Researcher: The target is the DUF4907 domain-containing protein from Flavobacterium, and the binder is a nanobody.

Target sequence: MKNQFIVVLIIVCLIGCRKEPQFSTATFQTRNGWGYTIAINKKVVIKQSIIPTVVGNQSFVTKKEALKTAAVVLRKLKRFGNPTLTKNEIDSLQITYQHE

Starting nanobody: QVQLQESGGGLVQPGGSLRLSCSASGSISNYISEGWYRQALGKQRELVANIFITGYIRYIDSVKGRFTISRDNAKNMVYLQMNSLKPEDTAVYFCNANVYRGGSHIDAQQYWGQGTQVTVSS

Computed backbone of the complex, before any changes:
Amino acid sequence: MKNQFIVVLIIVCLIGCRKEPQFSTATFQTRNGWGYTIAINKKVVIKQSIIPTVVGNQSFVTKKEALKTAAVVLRKLKRFGNPTLTKNEIDSLQITYQHE
Amino acid sequence: QVQLQESGGGLVQPGGSLRLSCSASGSISNYISEGWYRQALGKQRELVANIFITGYIRYIDSVKGRFTISRDNAKNMVYLQMNSLKPEDTAVYFCNANVYRGGSHIDAQQYWGQGTQVTVSS
């Protein structure tokens, strides 16, 4: 009797657990540094090879800086559906880049 | 290059229904998400619902079970079915699209419609 309730709960969980998407991020090496990707259900929807809002098409100097930036993008995408970074948001991350 | 145009707003009684439509002109080949935002008089614009390229849909808590977002890919249209409308749903509703153009673009691009008024009053 009680074992049937456990089996029913497992089946319901398997059916219902697929409605939330998996958001993920990864880094990749560019010619001059690092970039990041954002994926939803394993489909890459953003591939960012340069630092957003910064002139000169500069890649992130380190993997850590790319990951730190990607985390902000991911959070905004999850909460607001908006992956766009502002200049102020990039500035607050204190990313290393060449000024021109 | 994307222009968004909302339609379907109007005046309704509490408990009534409206269907908002958003048409897009131009090329939307690499969208990330599309959605609806609203702005009540004197308030900041807030998310209502969005739909991602993967088909995932998100609603704010105050509209869950009453509003339904959907997309017609063939017609390049996004819809918001609003049922059981309440006075607190009164706002200008904006269509929004987030597009990623090309691999080396430094920012995703956002597009906004001009808005359509929804008024819920007795």
């Amino acid at each position: 009797m009680k074992n049937q309730f456990i089996v029913v709960l497992i089946i319901v969980c398997l059916i219902g657990c697929r409605k939330e998407p998996q958001f993920s991020t990864a880094t990749f090496q560019t010619r001059n540094g690092w970039g990041y990707t954002i994926a939803i259900n394993k489909k890459v929807v953003i591939k960012q090879s340069i630092i957003p809002t910064v002139v000169g098409n500069q890649s992130f100097v380190t993997k850590k800086e790319a990951l730190k930036t990607a985390a902000v993008v991911l959070r905004k995408l999850k909460r607001f559906g908006n992956p766009t970074l502002t200049k102020n948001e990039i500035d607050s991350l204190q990313i290393t880049y060449q000024h021109e | 290059q994307v222009q968004l145009q909302e339609s379907g707003g109007g005046l309704v009684q509490p408990g009534g229904s409206l269907r908002l439509s958003c048409s897009a002109s131009g090329s939307i080949s690499n969208y990330i998400s599309e959605g609806w935002y609203r702005q009540a008089l004197g308030k900041q614009r807030e998310l209502v619902a969005n739909i991602f390229i993967t088909g995932y849909i998100r609603y704010i808590d105050s509209v869950k079970g009453r509003f339904t977002i959907s997309r017609d890919n063939a017609k390049n249209m996004v819809y918001l079915q609003m049922n059981s409308l309440k006075p607190e749903d009164t706002a200008v509703y904006f269509c929004n699209a987030n597009v990623y153009r090309g691999g080396s673009h430094i920012d995703a691009q956002q597009y906004w419609g001009q808005g359509t008024q929804v008024t819920v009053s007795s």

Every structure and every verdict on binding here is computed; nothing has been measured. Numbers run sequentially along each chain. The first round swaps Y56T in CDR2. What does Y56 touch beforehand, and how does the swap fare?

Modeller: The starting design has no trustworthy predicted placement on the target, so Y56 can't be assigned a partner. Y56T underperforms the starting design in silico, which therefore stays the incumbent. The threonine version can't be placed reliably either, so the contacts offer no explanation.

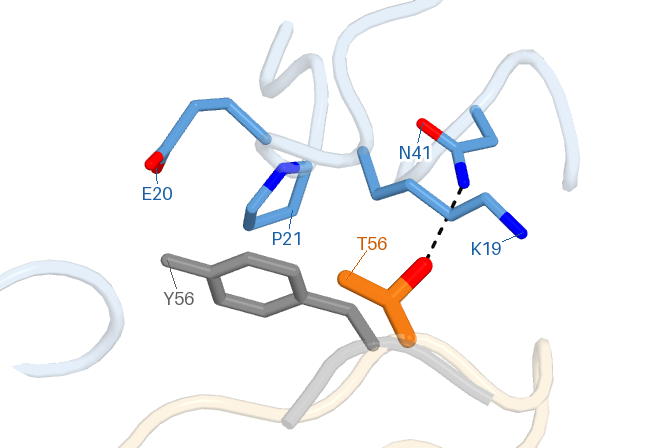
Close-up of Y56T with the target's K19, E20, P21 and N41; the old side chain is gray, the new one orange and the target's residues blue. Only one of the repeated predictions is pictured each time, with dashes for its possible hydrogen bonds; a bond that most other predictions lack is treated as absent in the text.

Researcher: Next is D107Q in CDR3, on that same starting design. What changes?

Modeller: D107 has no dependable contacts to report, for the same reason. The swap is predicted to improve binding by a large margin, and D107Q becomes the incumbent. Q107 now lies against the target's P52, T84 and L85 and hydrogen-bonds to the backbone of L85. A likely reason is that glutamine's neutral amide can pair with backbone without bringing aspartate's negative charge into the contact.

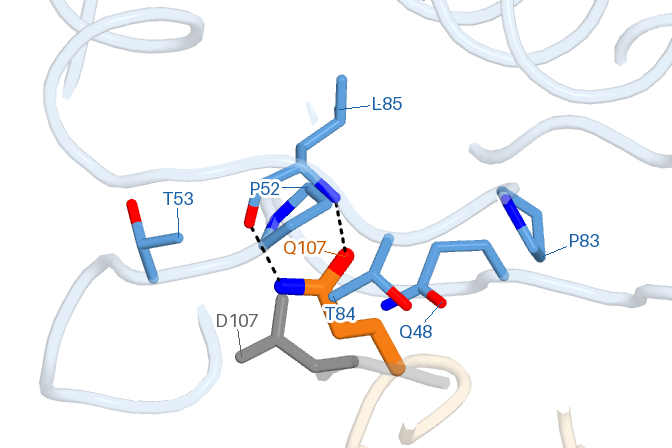
Close-up of D107Q with the target's Q48, P52, T53, P83, T84 and L85.

Researcher: The following round makes two swaps together, I53V in CDR2 and N98D in CDR3. What are the old residues doing?

Modeller: I53 has no lasting contact with the target. N98 hydrogen-bonds to the backbone of the target's G81 and rests against its P83. The pair is expected to reduce affinity severely, so the incumbent stands. The variant has no reliable placement, leaving no new contacts to read. The charge that N98D adds beside G81 and P83 may be at fault, but the round can't separate it from I53V.

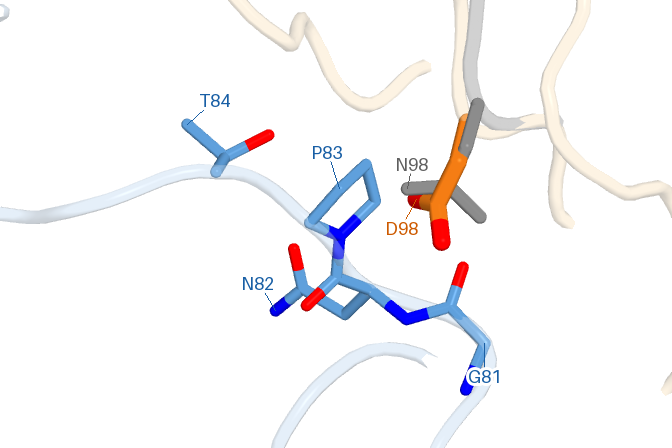
Close-up of N98D, with the variant laid onto the earlier design's pose, and the target's G81, N82, P83 and T84.

Researcher: Now H105G and A108I, both in CDR3. What do they replace?

Modeller: H105 hydrogen-bonds to the target's S49 and leans on its I50 and N57. A108 sits against the target's P83, and its backbone hydrogen-bonds to T84. The double swap outperforms the incumbent in silico and is carried forward. G105 only grazes the target's I50, while I108 covers I46, P83 and T84.

The whole pose also shifts. The binder's Y37 replaces S33 in hydrogen-bonding to the backbone of the target's G81, and F52 leaves F23 and G81 for V45, which T54 also reaches. The larger greasy side chain at 108 plausibly helps, though neither swap is tested alone.

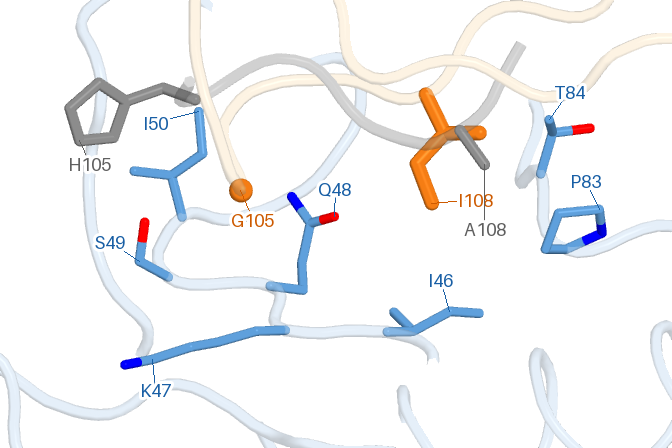
Close-up of A108I and H105G with the target's I46, K47, Q48, S49, I50, P83 and T84.

Researcher: Position 98 comes up again, this time as N98F. What does N98 contribute in the new pose?

Modeller: It touches only the target's P83. N98F is predicted to improve binding, and it joins the incumbent. F98 spreads over the target's N82, P83 and T84, probably because a large aromatic ring covers more of this loop than asparagine can. Nearby, the binder's Q110 trades its packing against the target's T84 for a hydrogen bond to it.

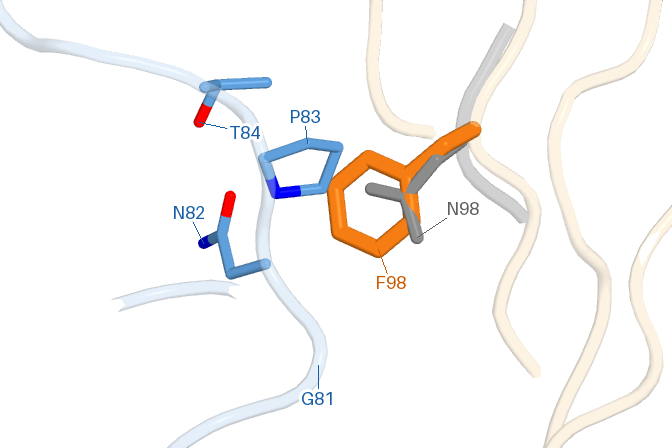
Close-up of N98F with the target's G81, N82, P83 and T84.

Researcher: What about F52N, in CDR2?

Modeller: F52 is in a greasy patch, against the target's I40, V45 and L77. Swapping it is expected to reduce affinity drastically, and the incumbent is kept. With N52 the binder can no longer be placed with any confidence. The likely reason is that a small polar side chain is a poor substitute for an aromatic ring among these hydrophobic residues.

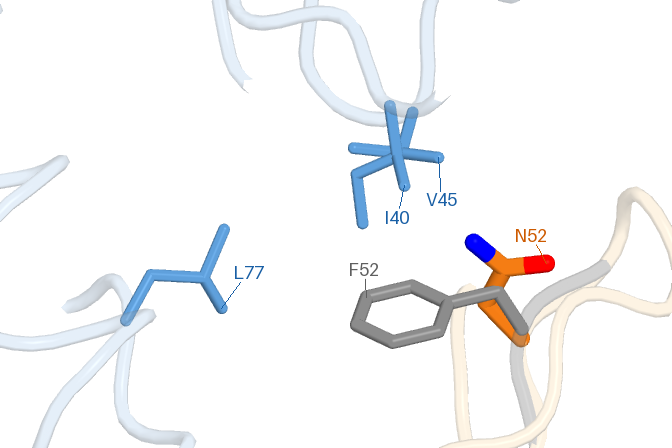
Close-up of F52N, with the variant laid onto the earlier design's pose, and the target's I40, V45 and L77.

Researcher: Another round changes the same position differently, F52W, alongside Y56L. What does Y56 do now that there is a pose?

Modeller: Y56 lies against the target's P21 and I40, next to F52 on I40, V45 and L77. Together the swaps underperform the incumbent by a wide margin in silico, so neither is kept. W52 retains all three of F52's contacts, whereas L56 keeps I40 and loses P21. Elsewhere, the binder's I106 comes away from the target's I50, and Q110 loses its hydrogen bond to T84. Leucine's smaller, non-aromatic side chain may explain the lost P21 contact, but the drop can't be pinned on either swap.

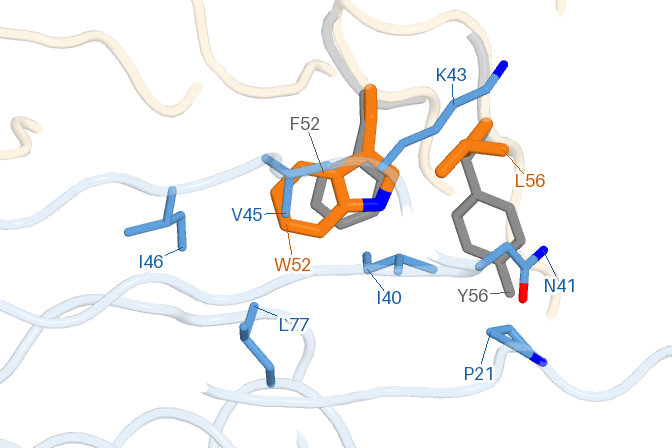
Close-up of F52W and Y56L with the target's P21, I40, N41, K43, V45, I46 and L77.

Researcher: Then I32Y, in CDR1. What is at stake there?

Modeller: I32 rests on the target's I46. Tyrosine in its place is predicted to impair binding badly, and the incumbent holds. Yet Y32 still reaches I46 and adds V45, so the listed contacts don't explain the loss. More contact, evidently, isn't always a better prediction.

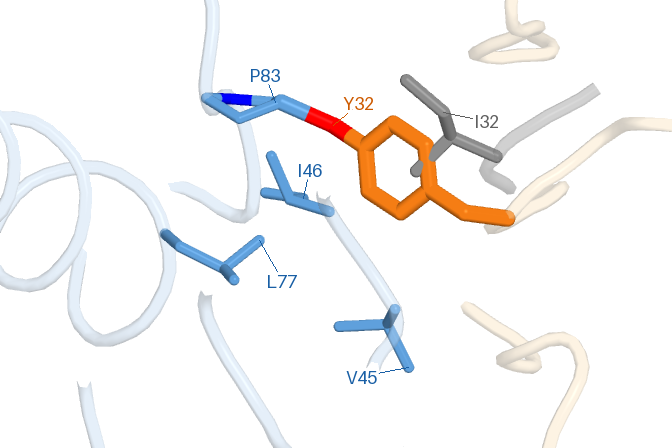
Close-up of I32Y with the target's V45, I46, L77 and P83.

Researcher: Next, T54Q in CDR2. What does the threonine hold?

Modeller: T54 nestles against the target's K43 and V45. Affinity is expected to fall sharply with the swap, which is dropped. Q54 gives up both contacts for a hydrogen bond to the backbone of the target's I40. Around it, the binder's I108 gains I46, but I106 loses I50 and Q110 loses its hydrogen bond to T84. The longer polar side chain probably fits this spot less well than compact threonine.

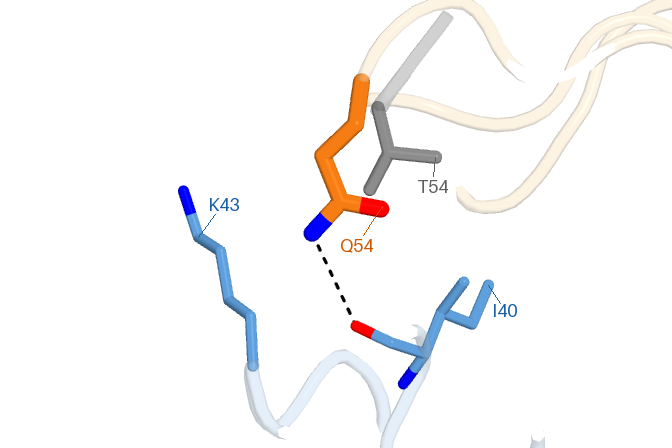
Close-up of T54Q, with the old binder laid onto the new pose, and the target's I40 and K43.

Researcher: And N50Y, also in CDR2?

Modeller: N50 makes only marginal contact with the target's G81. The tyrosine version underperforms in silico, so the incumbent is unchanged. Y50 has the same slight contact with G81, but its surroundings differ. The binder's Y37 loses its hydrogen bond to the backbone of G81, and Q110 loses the one to T84, while Y56 gains F23 and I108 gains I46. Tyrosine's extra bulk may be what disturbs these neighbors.

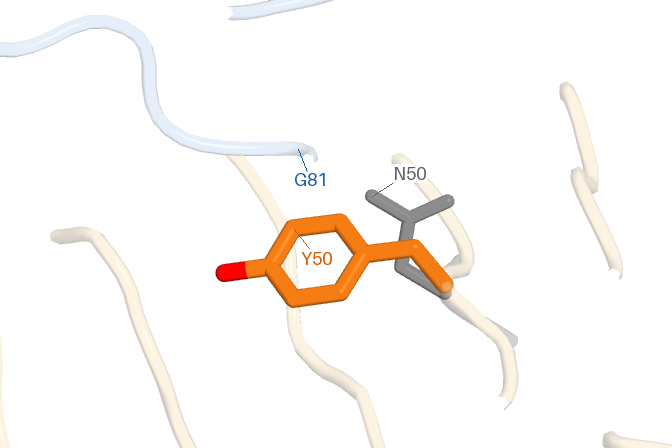
Close-up of N50Y with the target's G81.

Researcher: Now a subtle one, I108L in CDR3. What would leucine have to replace?

Modeller: In the incumbent, I108 sits against the target's P83 and T84. I108L is predicted to impair binding heavily, and isoleucine stays. The leucine variant has no dependable pose, so no contact can account for the result. The two side chains are equally greasy and similar in size, which leaves their different branching as a possible cause.

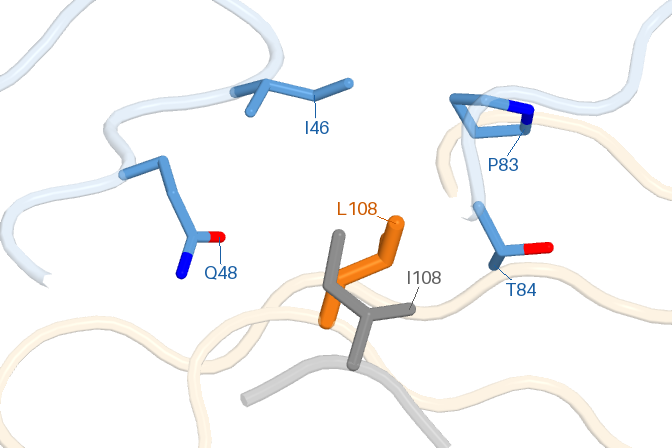
Close-up of I108L with the target's I46, Q48, P83 and T84.

Researcher: R58S, at the far end of CDR2, is next. What does the arginine do?

Modeller: R58 hydrogen-bonds to the backbone of the target's L77 and K78 and lies along K78. Losing it is expected to reduce affinity greatly, so the swap is rejected. S58 has no lasting contact with the target, most likely because it is too short to reach the helix. The binder's F98 does pick up G81, but Q110 lets go of T84.

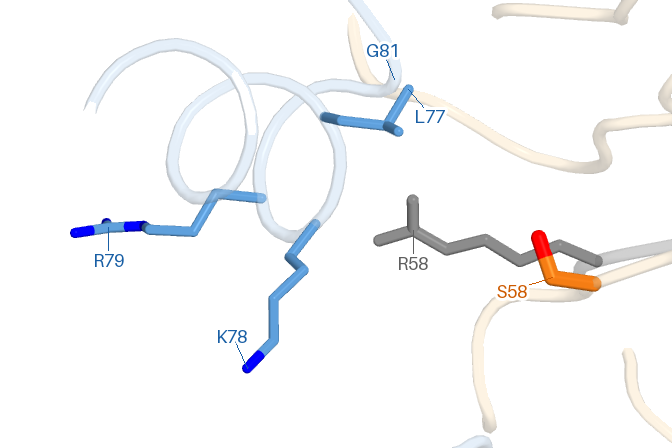
Close-up of R58S with the target's L77, K78, R79 and G81.

Researcher: Y100F, in CDR3, removes only a hydroxyl. Does that matter?

Modeller: Y100 hydrogen-bonds to the backbone of the target's K47. Its replacement underperforms the incumbent in silico and isn't adopted. F100 rests against the target's I46 and K47 but, without the hydroxyl, can't make that hydrogen bond, which is the probable reason.

Other contacts move too. The binder's F52 loses V45, Y56 loses I40, and the backbone of I106 loses its hydrogen bond to Q48. In return, I32 gains V45, T54 gains I40, and the backbone of G105 hydrogen-bonds to the target's N57.

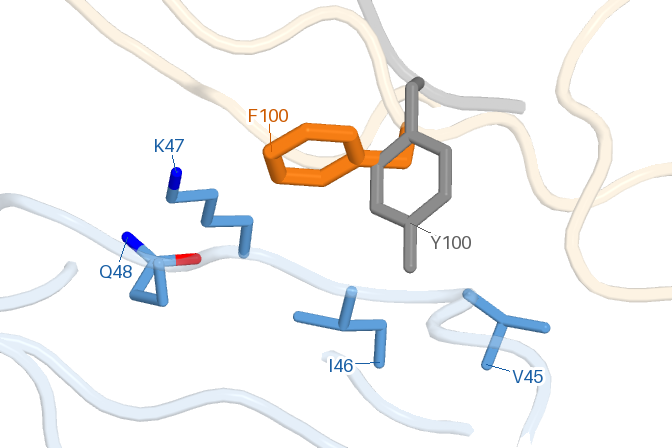
Close-up of Y100F, with the old binder laid onto the new pose, and the target's V45, I46, K47 and Q48.

Researcher: The next round pairs R58M in CDR2 with I106G in CDR3. What is being given up?

Modeller: R58 has the contacts just described with the target's L77 and K78. I106 leans on the target's I50, and its backbone hydrogen-bonds to Q48. The pair is predicted to improve binding, and both swaps enter the incumbent.

M58 still lies along K78 but loses the backbone hydrogen bonds. G106 keeps its backbone hydrogen bond to Q48 without the packing on I50. The binder's Q107 gains a hydrogen bond to the backbone of V54, while Q110 loses T84. Methionine may suit this spot because it is long enough to reach K78 without placing a second positive charge beside it, but the gain belongs to the pair.

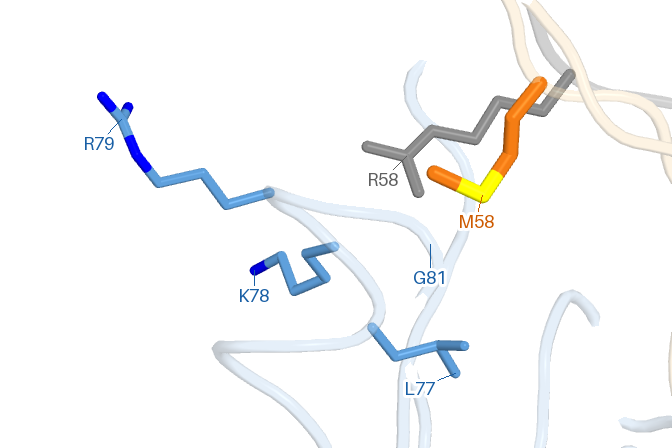
Close-up of R58M with the target's L77, K78, R79 and G81.

Researcher: I108L is tried once more, on this new incumbent. Where does I108 sit now?

Modeller: Against the target's I46, P83 and T84. Leucine is again expected to reduce affinity, though less severely than before, and isoleucine remains. This time the pose is readable: L108 keeps P83 and T84 but loses I46, a plausible cost of its different shape. New hydrogen bonds from the binder's N50 to the backbone of G81 and from Q110 to T84 don't make up for it in the prediction.

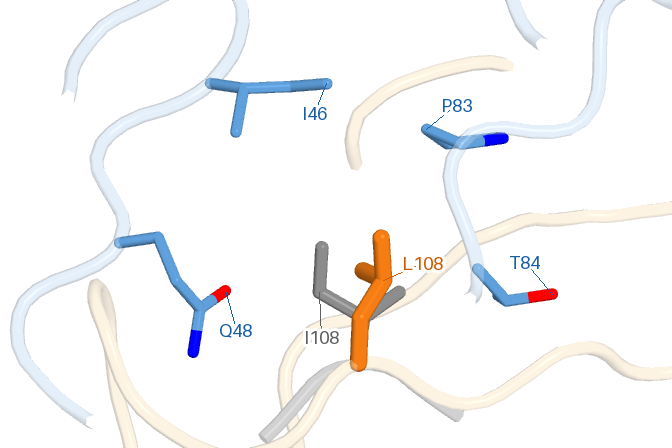
Close-up of I108L with the target's I46, Q48, P83 and T84.

Researcher: What if the ring at position 98 is trimmed, F98V?

Modeller: F98 covers the target's N82, P83 and T84. Trimming it is predicted to impair binding by a large margin, so phenylalanine is retained. V98 reaches only P83, probably because it is too small to span the loop.

The pose shifts as well. The binder's Y37 loses the backbone of G81, and both F52 and T54 lose V45. T54 moves to I40, Y100 touches I46, and Q110 hydrogen-bonds to N82.

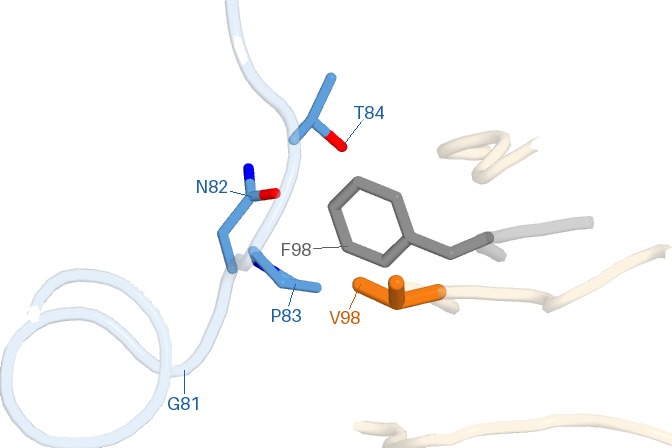
Close-up of F98V with the target's G81, N82, P83 and T84.

Researcher: And S104N with G106S, both in CDR3?

Modeller: S104 just brushes the target's K47, and the backbone of G106 hydrogen-bonds to Q48. The double swap performs on a par with the incumbent in silico, so the incumbent stays. N104 settles more fully against K47, while S106 only skims Q48 and I50 and loses the backbone hydrogen bond. A small gain and a small loss may cancel out.

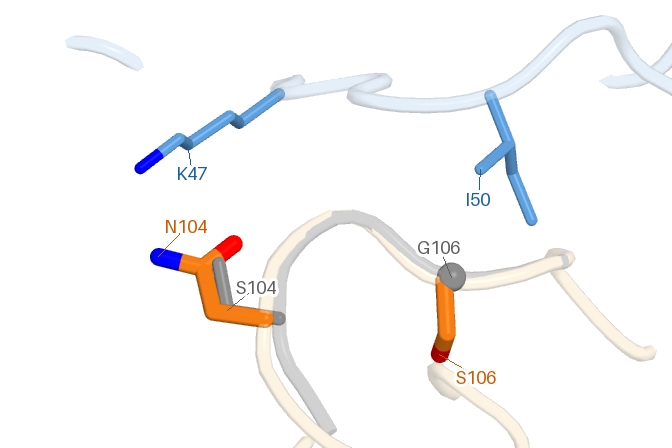
Close-up of G106S and S104N with the target's K47 and I50.

Researcher: Which design is the overall best, then?

Modeller: The incumbent from the R58M and I106G round, which also carries D107Q, H105G, A108I and N98F. It is predicted to bind far better than the starting nanobody, and its modelled interface is confident.

Final nanobody: QVQLQESGGGLVQPGGSLRLSCSASGSISNYISEGWYRQALGKQRELVANIFITGYIMYIDSVKGRFTISRDNAKNMVYLQMNSLKPEDTAVYFCNAFVYRGGSGGQIQQYWGQGTQVTVSS

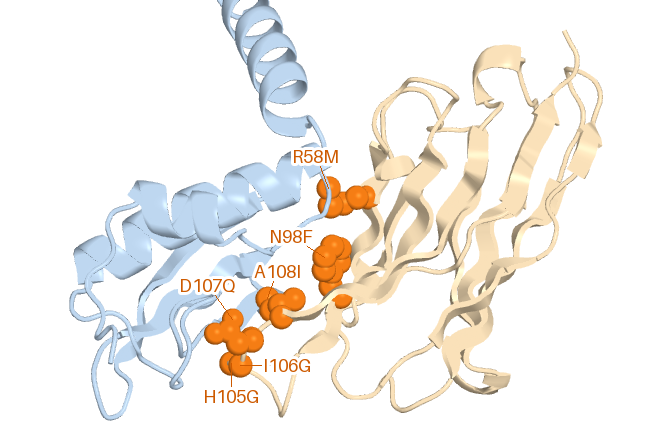
The whole final complex, with the target pale blue, the binder pale orange and the side chains that differ from the start shown as orange spheres.

Researcher: What does this target want from a binder?

Modeller: The predictions favor a greasy, closely fitted surface with a few well-placed hydrogen bonds. In CDR2, an aromatic at 52 suits the target's I40, V45 and L77; asparagine fails there, and tryptophan is unresolved because it came with Y56L. Compact T54 beats glutamine beside K43 and V45. Position 58 needs enough length to reach K78: serine falls short, while methionine is favored, though only as tested with I106G.

In CDR3, a large aromatic at 98 is favored over the target's N82, P83 and T84, where both asparagine and valine do less well. Isoleucine at 108 is preferred to leucine in both tests, against I46, P83 and T84. Y100 should keep its hydroxyl for the backbone of K47. Q107 serves the loop from I50 to V54, in the final model hydrogen-bonding to the backbone of I51, T53 and V54. Glycines at 105 and 106 are compatible with good predictions, but their own contributions aren't isolated.

What to avoid is a polar side chain in the greasy patch, a short one where reach is needed, and added bulk at 32 or 50. A negative charge at 98 is also suspect, though it was tried only alongside I53V.